The starting design is a 69-residue, four-helix minibinder against a TerB family tellurite resistance protein from a Saprospirales bacterium.

Target: MLKLTSKQREKLLEAIPLIAVYVAFADGSLDRKEVDSAKRIANLRRFSPVKEAEIRKYYNEALESFDDRFYRLVAALPEDNDERTQILESRLEEVNTIIQSVNPFLRHKLIQSFLSFAQHVAKAEGTFLGMGGIGPAQASAMKLKMFTDSESL

Starting binder: MVDKLIKLLEQYKNHPKLPEEDKKLFAKAIEVLKEMQRNGTDLEKEYKKYFSSGDIVLLREIVYQVFFN

A model of the two together, with the target as the first chain:
């Protein structure tokens, strides 16, 4: 975050609505309840007493712009599911390129938070202590394979 | 385990900017967890009795923060 241009920072903040839409649309349709849940999850992270201050700051900034970015993103997406998925993956690849210039500790924490966020956006009901069954399309999407974490090569 | 969950839920419940619906959910979750500790009830088997699927999504985030922070 500290060495990013304003443009790069804006693209990094887009990651949260991009991930929410990417996972929610993975089965071909967007459920507004999944998006509302995504906002609630992000809101908890901005106030988390256990997360690093830089992570809390990231989610605070991302949530401030979430609605505007979400609605503009959804309005710009095509109807075809394969085209939507390819556009969303391309946009998330841009985010991955930017996150590679972030310091390694913050990069790792952001990527781990994106992975857990994607898992929590998925529609499947889980047990209280873990995730339950998730459909194949959302299971693939939530892996966020476009992200590279140097500690997980 | 349950003690760490209750501690985090109490910290969130007391946050002035958290939405009231979320505070109410966390207050309910604290009461349910304490009752299950007293009775030895298995939350993994019984959670649908107390929580909707939407509530469980948010409570899973709390579990994540306790164990994967």
């Amino acid at each position: 975050m500290l060495k990013l241009t304003s443009k790069q920072r804006e693209k990094l903040l887009e990651a949260i609505p991009l991930i929410a839409v990417y996972v929610a649309f993975a089965d071909g349709s967007l459920d507004r309840k999944e998006v509302d849940s995504a906002k609630r999850i992000a809101n908890l992270r901005r106030f988390s007493p256990v997360k690093e201050a830089e992570i809390r700051k990231y989610y605070n900034e991302a949530l401030e712009s979430f609605d505007d970015r979400f609605y503009r993103l959804v309005a710009a997406l095509p109807e075809d599911n394969d085209e939507r998925t390819q556009i969303l993956e391309s946009r998330l690849e841009e985010v991955n390129t930017i996150i590679q210039s972030v310091n390694p500790f913050l990069r790792h924490k952001l990527i781990q938070s994106f992975l857990s966020f994607a898992q929590h956006v998925a529609k499947a009901e889980g047990t209280f202590l873990g995730m339950g069954g998730i459909g194949p399309a959302q299971a693939s999407a939530m892996k966020l394979k476009m992200f590279t974490d140097s500690e997980s090569l | 385990m349950v003690d760490k969950l209750i501690k985090l839920l109490e910290q969130y419940k007391n946050h002035p900017k958290l939405p009231e619906e979320d505070k109410k959910l966390f207050a309910k979750a604290i009461e349910v967890l304490k009752e299950m500790q007293r009775n030895g009830t298995d939350l993994e088997k019984e959670y649908k009795k107390y929580f909707s699927s939407g509530d469980i999504v948010l409570l899973r985030e709390i579990v994540y923060q306790v164990f994967f922070n």

Every structure and every effect on binding described here is computed, not measured.

The binder lays its fourth helix against the target's Arg40, Ile41, Leu44, Arg45 and His120. On one side, its first helix and the following loop meet the target's Phe47 to Pro49. On the other, its third and fourth helices hold the target loop bearing Phe128. Each variant is built on, and compared with, the best design so far, called the reference.

## Variant 1: Y12G/Y64I

Binder Tyr12 hydrogen-bonds to the target's Leu44 backbone and covers Phe47 to Pro49, while binder Tyr64 rests on target Ser116 and His120. With Y12G/Y64I, predicted binding goes down sharply. No reliable pose emerges. Losing either ring could explain this, and glycine may also weaken the first helix.

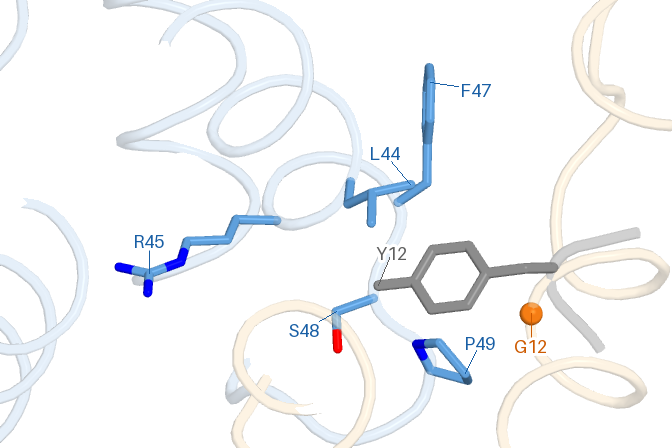
Y12G overlaid on the reference pose near target Leu44, Phe47 and Pro49, with the old side chain gray, the new residue orange and the target blue. The close-ups each come from a single predicted structure, whose polar contacts are dashed; the discussion ignores those that don't recur across predictions.

## Variant 2: K17Q/L59E/E61Q

Binder Lys17 touches target Phe47, and binder Leu59 touches target Phe128. Binder Glu61 forms a salt bridge with the target's Arg45 and a hydrogen bond with its His120. These swaps are expected to make a far looser binder than the reference. The placement becomes uncertain, plausibly because a charge pair is lost and a carboxylate lands beside an aromatic ring.

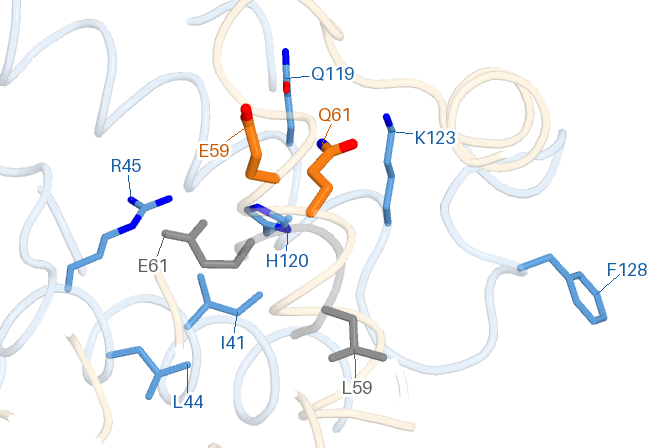
E61Q and L59E with target Arg45, His120 and Phe128.

## Variant 3: E44N/Y47N

In the binder's third helix, Glu44 and Tyr47 hydrogen-bond to the target loop spanning Gly126 to Leu129. In predicted binding, E44N/Y47N is on par with the reference, and it is not kept. Asn44 has no lasting contact and Asn47 only grazes target Phe128, so the original hydrogen bonds seem dispensable.

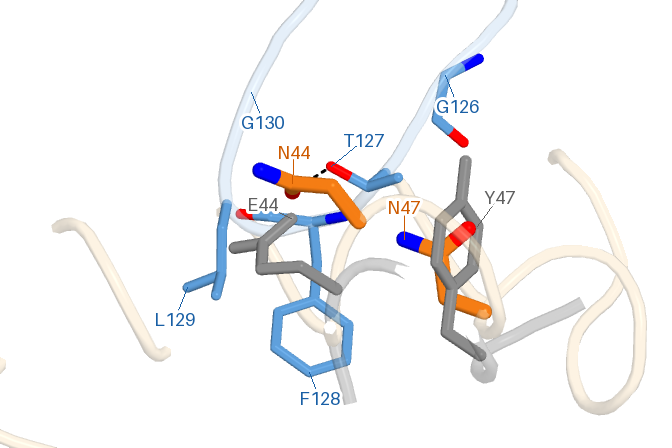
E44N and Y47N with target Gly126 to Gly130.

## Variant 4: E44L/L58R

Binder Glu44 bonds to the target's Phe128 loop, and binder Leu58 sits against target Arg40, Ile41 and Leu44. The computed effect of E44L/L58R on binding is strongly unfavorable. There is no dependable pose to inspect. Since position 44 tolerates asparagine, suspicion falls on Arg58, which would bring positive charge to a largely nonpolar patch beside target Arg40.

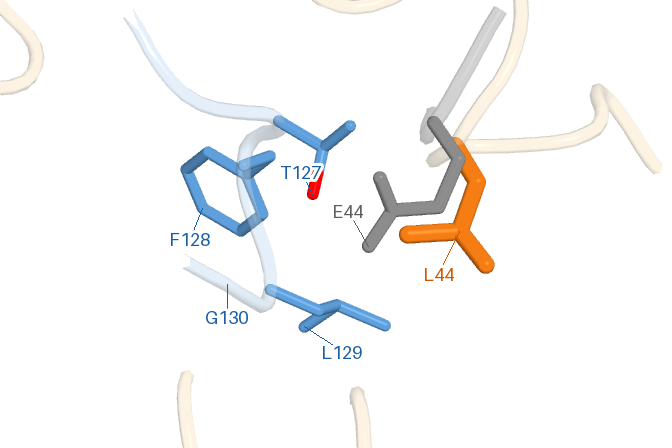
E44L overlaid on the reference pose, with target Thr127 to Gly130.

## Variant 5: H15Q/L25S/L58A

Binder His15 leans on target Phe47, Leu25 brushes target Arg40, and Leu58 covers the patch around target Leu44. The prediction flags H15Q/L25S/L58A for a possible large affinity loss. The complex has no well-defined arrangement. Alanine may be too small to replace Leu58, though serine could also destabilize the binder's second helix.

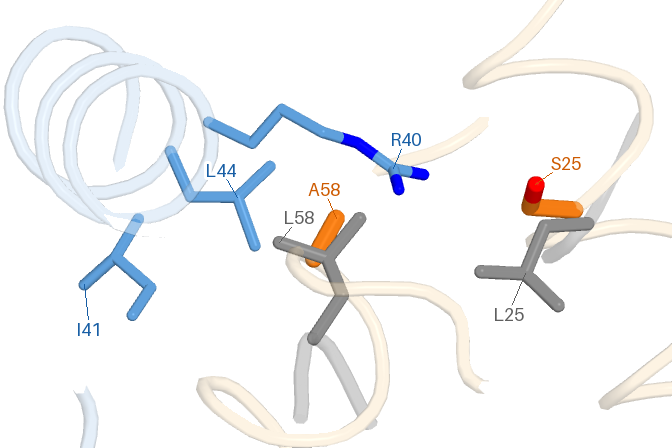
L58A and L25S overlaid on the reference pose, with target Arg40, Ile41 and Leu44.

## Variant 6: L8D/D22M/L59M

Binder Leu8 meets target Pro49, Asp22 pairs with target Arg40, and Leu59 meets target Phe128. With these swaps, modelled binding drops steeply. No convincing pose remains. Losing the salt bridge and putting a charge at a nonpolar contact are both plausible causes.

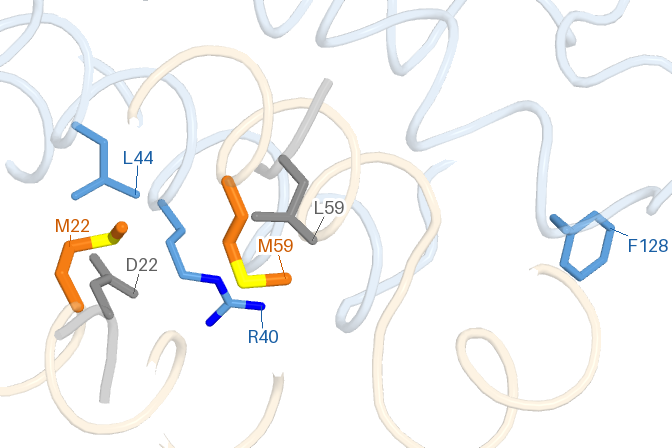
D22M and L59M with target Arg40, Leu44 and Phe128.

## Variant 7: Y47E/Y64W

Binder Tyr47 bonds to the target's Gly126 backbone and lies on its Thr127 and Phe128. Binder Tyr64 touches target Ser116 and His120. Y47E/Y64W is predicted to make a tighter binder, and it becomes the reference.

Trp64 keeps the tyrosine's partners and also reaches target Arg45, Lys51 and Ser113. Glu47 bonds to the target's Phe128 backbone, while binder Glu44 gives up its loop hydrogen bonds and binder Phe51 joins the packing on Phe128. The larger ring probably covers the target's surface better, and a carboxylate suits backbone amides, but the two contributions cannot be separated.

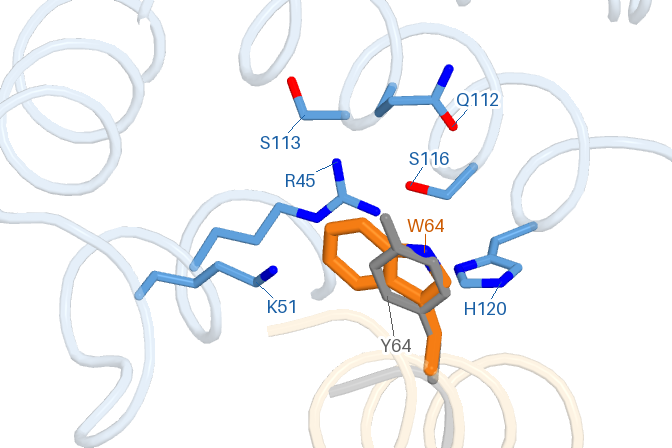
Y64W with target Arg45, Lys51, Ser113, Ser116 and His120.

## Variant 8: E44D/E47V/L59I

Binder Glu44 now touches target Thr127, Glu47 bonds to the target's Phe128 backbone, and Leu59 rests against that same residue. In predicted binding, E44D/E47V/L59I is inferior to the reference. Val47 and Ile59 still touch Phe128, and Asp44 takes over the backbone bond. That bond may be a poor substitute, or the beta-branched residues may suit their helices less well.

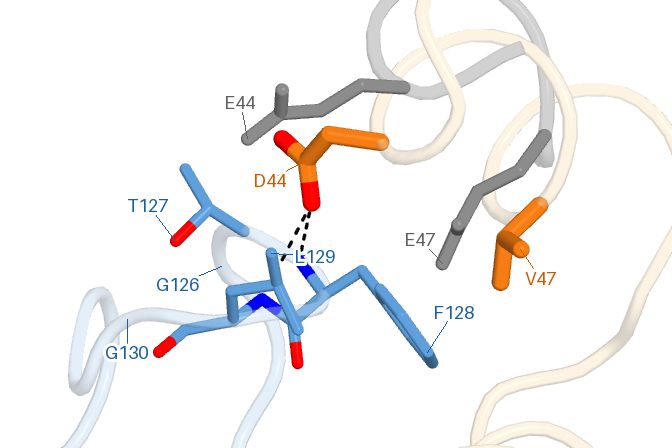
E44D and E47V with target Gly126 to Gly130.

## Variant 9: E47F/Q65V

Binder Glu47 and Gln65 hydrogen-bond to the target's Phe128 backbone and Ser48, respectively. The modelled effect of E47F/Q65V on binding is highly unfavorable. Phe47 of the binder touches target Phe128 without a hydrogen bond, Val65 only skims target Val50 and Lys51, and Trp64 loses target Arg45. Nonpolar contact apparently cannot replace one or both polar links.

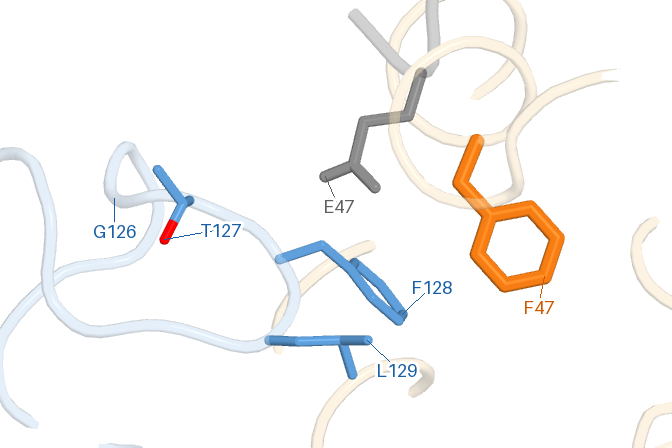
E47F with target Gly126 to Leu129.

## Variant 10: Y12N/L59I

Binder Tyr12 bonds to the target's Leu44 backbone and covers its Ser48 and Pro49, while Leu59 touches target Phe128. Y12N/L59I is flagged for a large predicted affinity loss. The binder cannot be placed with confidence. As in variant 1, removal of the ring at position 12 is a likely cause, although L59I also appears in the weaker variant 8.

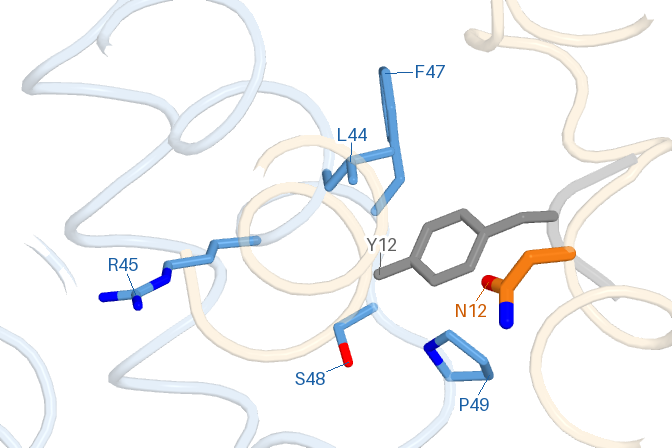
Y12N overlaid on the reference pose, with target Leu44, Ser48 and Pro49.

## Variant 11: H15N/V63A

His15, in a binder loop, touches target Phe47, and Val63, in the fourth helix, touches target Phe128. With H15N/V63A, predicted binding stays about level, and the reference stands. Asn15 keeps only a faint contact and Ala63 has no steady one, suggesting that both positions are peripheral.

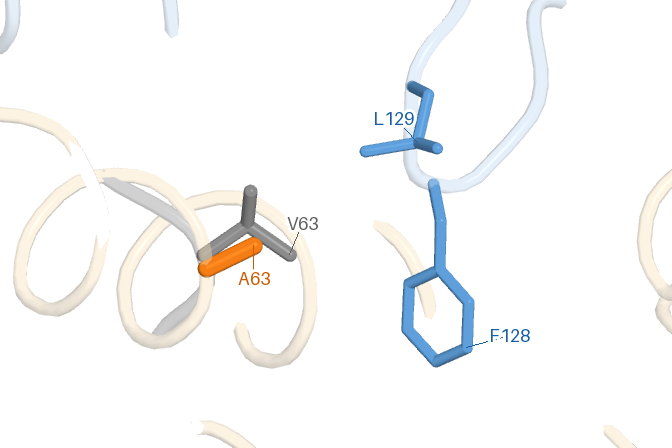
V63A with target Phe128 and Leu129.

## Variant 12: H15N/G54E/V66A

Binder His15 touches target Phe47, Gly54 scarcely reaches target Arg40, and Val66 has no regular target partner. H15N/G54E/V66A is expected to bind more tightly, and all three swaps enter the reference.

Glu54 forms a salt bridge with target Lys33, whereas Asn15 grazes Phe47 and Ala66 stays off the interface. The new charge pair is the likeliest explanation, perhaps helped by replacing a helical glycine, though G54E is not tested alone.

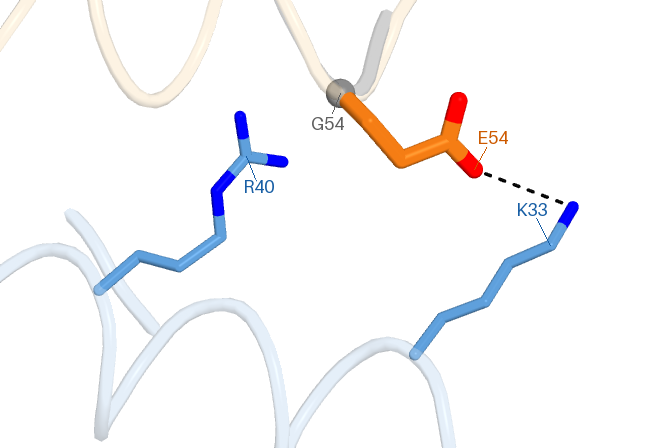
G54E with target Lys33 and Arg40.

## Variant 13: N15V/E44D/I62V

Binder Asn15 grazes target Phe47, Glu44 now bonds to the target's Gly130 backbone, and Ile62 touches target Leu44. In computed binding, N15V/E44D/I62V roughly matches the reference and is not adopted. Val15 settles on Phe47, Asp44 bonds to target Thr127, and Val62 nearly loses Leu44. These small changes may matter little or cancel out.

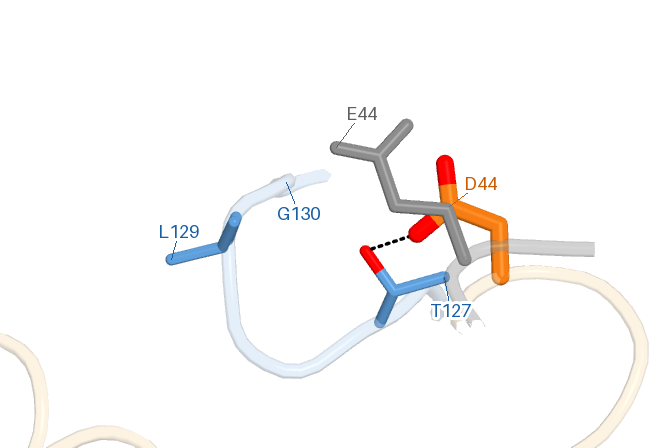
E44D with target Thr127, Leu129 and Gly130.

## Variant 14: Y12F/L18I

Binder Tyr12 and Leu18 both touch target Leu44 and Phe47, with the tyrosine bonding to the Leu44 backbone. The predicted effect of Y12F/L18I on binding is essentially null, leaving the reference unchanged. Phe12 still covers target Leu44, Ser48 and Pro49, and Ile18 retains Phe47. The ring seems more important than the hydroxyl, although binder Gln65 may compensate by bonding to the Leu44 backbone.

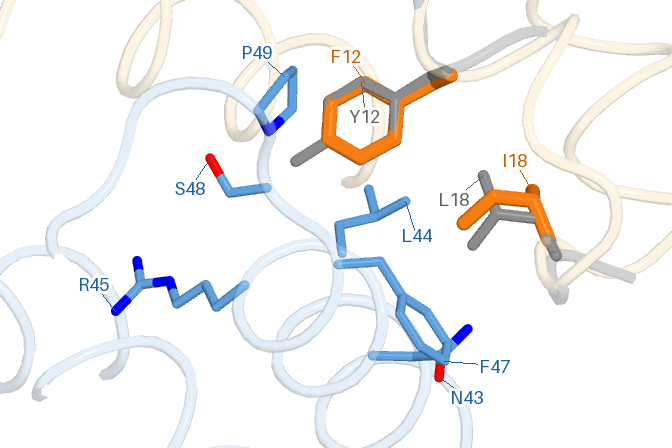
Y12F and L18I with target Leu44, Phe47, Ser48 and Pro49.

## Variant 15: E47F/S53G/L59F

Binder Glu47 bonds to the target backbone at Phe128 and Leu129, Ser53 brushes target Ala124, and Leu59 touches Phe128. The prediction flags E47F/S53G/L59F for a possible major affinity loss. Both new rings touch Phe128, but the backbone bonds from position 47 disappear, as does the contact from binder Phe51. This echoes variant 9, though crowding at position 59 or a flexible Gly53 could contribute.

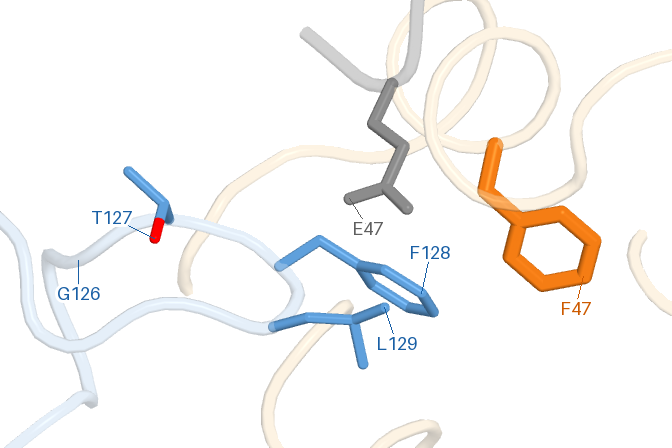
E47F with target Thr127, Phe128 and Leu129.

## Variant 16: L8E/D22A/L43M

Binder Leu8 touches target Pro49, Asp22 pairs with target Arg40, and Leu43 lies on target Phe128 and Leu129. With L8E/D22A/L43M, predicted binding falls far below that of the reference. No trustworthy pose results. Like variant 6, this one makes position 8 acidic while removing Asp22, so either change may be responsible.

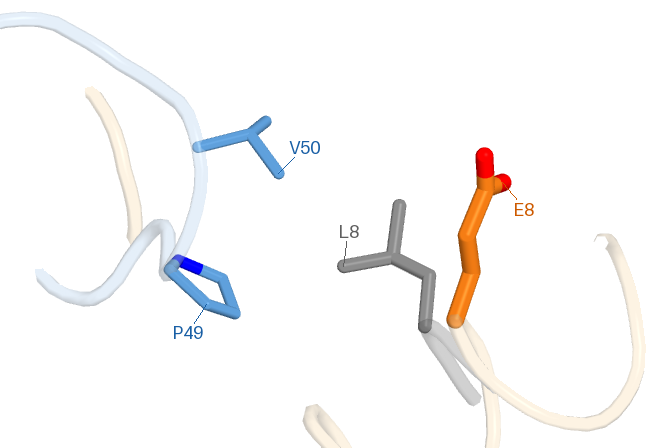
L8E overlaid on the reference pose, with target Pro49 and Val50.

## Variant 17: K17L/L18K/F68H

Binder Lys17 and Leu18 touch target Phe47, and Leu18 also reaches target Leu44. Binder Phe68 lightly meets target Lys51, Met131 and Ile134. In modelled binding, K17L/L18K/F68H is inferior to the reference. Both loop positions keep Phe47, and the His68 backbone bonds to Lys51. Lys18 misses Leu44, but so does the tolerated Ile18, so the contacts alone do not explain the loss. A charge in this nonpolar setting might.

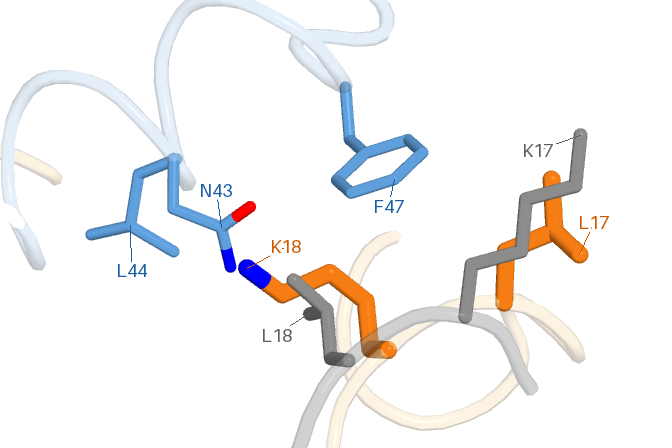
L18K and K17L with target Asn43, Leu44 and Phe47.

## The resulting design and the target's preferences

Variant 12 is the best overall. It carries H15N/Y47E/G54E/Y64W/V66A and is predicted to bind far better than the start.

Final binder: MVDKLIKLLEQYKNNPKLPEEDKKLFAKAIEVLKEMQRNGTDLEKEEKKYFSSEDIVLLREIVWQAFFN

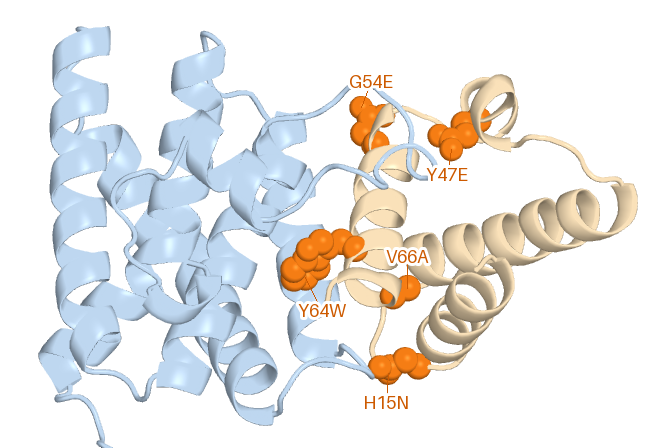
The final complex, with the target pale blue, the binder pale orange and side chains that differ from the start as orange spheres.

Because the swaps come in groups, preferences at single positions are inferences. The predictions favor nonpolar cover over the target's Leu44 to Pro49, supplied by an aromatic ring at binder position 12 and aliphatic side chains at 8, 18 and 58. They also favor acidic residues at binder positions 22, 54 and 61, facing target Arg40, Lys33 and Arg45, respectively. At the target's Phe128 loop, the preferred pairing is binder Glu47 for the backbone and Leu59 for the ring. Tryptophan at binder position 64 and a hydrogen-bonding Gln65 complete the favored surface.

Binder positions 15, 44 and 63 appear more forgiving. The predictions argue against removing the ring at 12, shrinking or charging Leu58, placing charges at 8, 18 or 59, neutralizing 22 or 61, and trading Glu47 for a nonpolar side chain.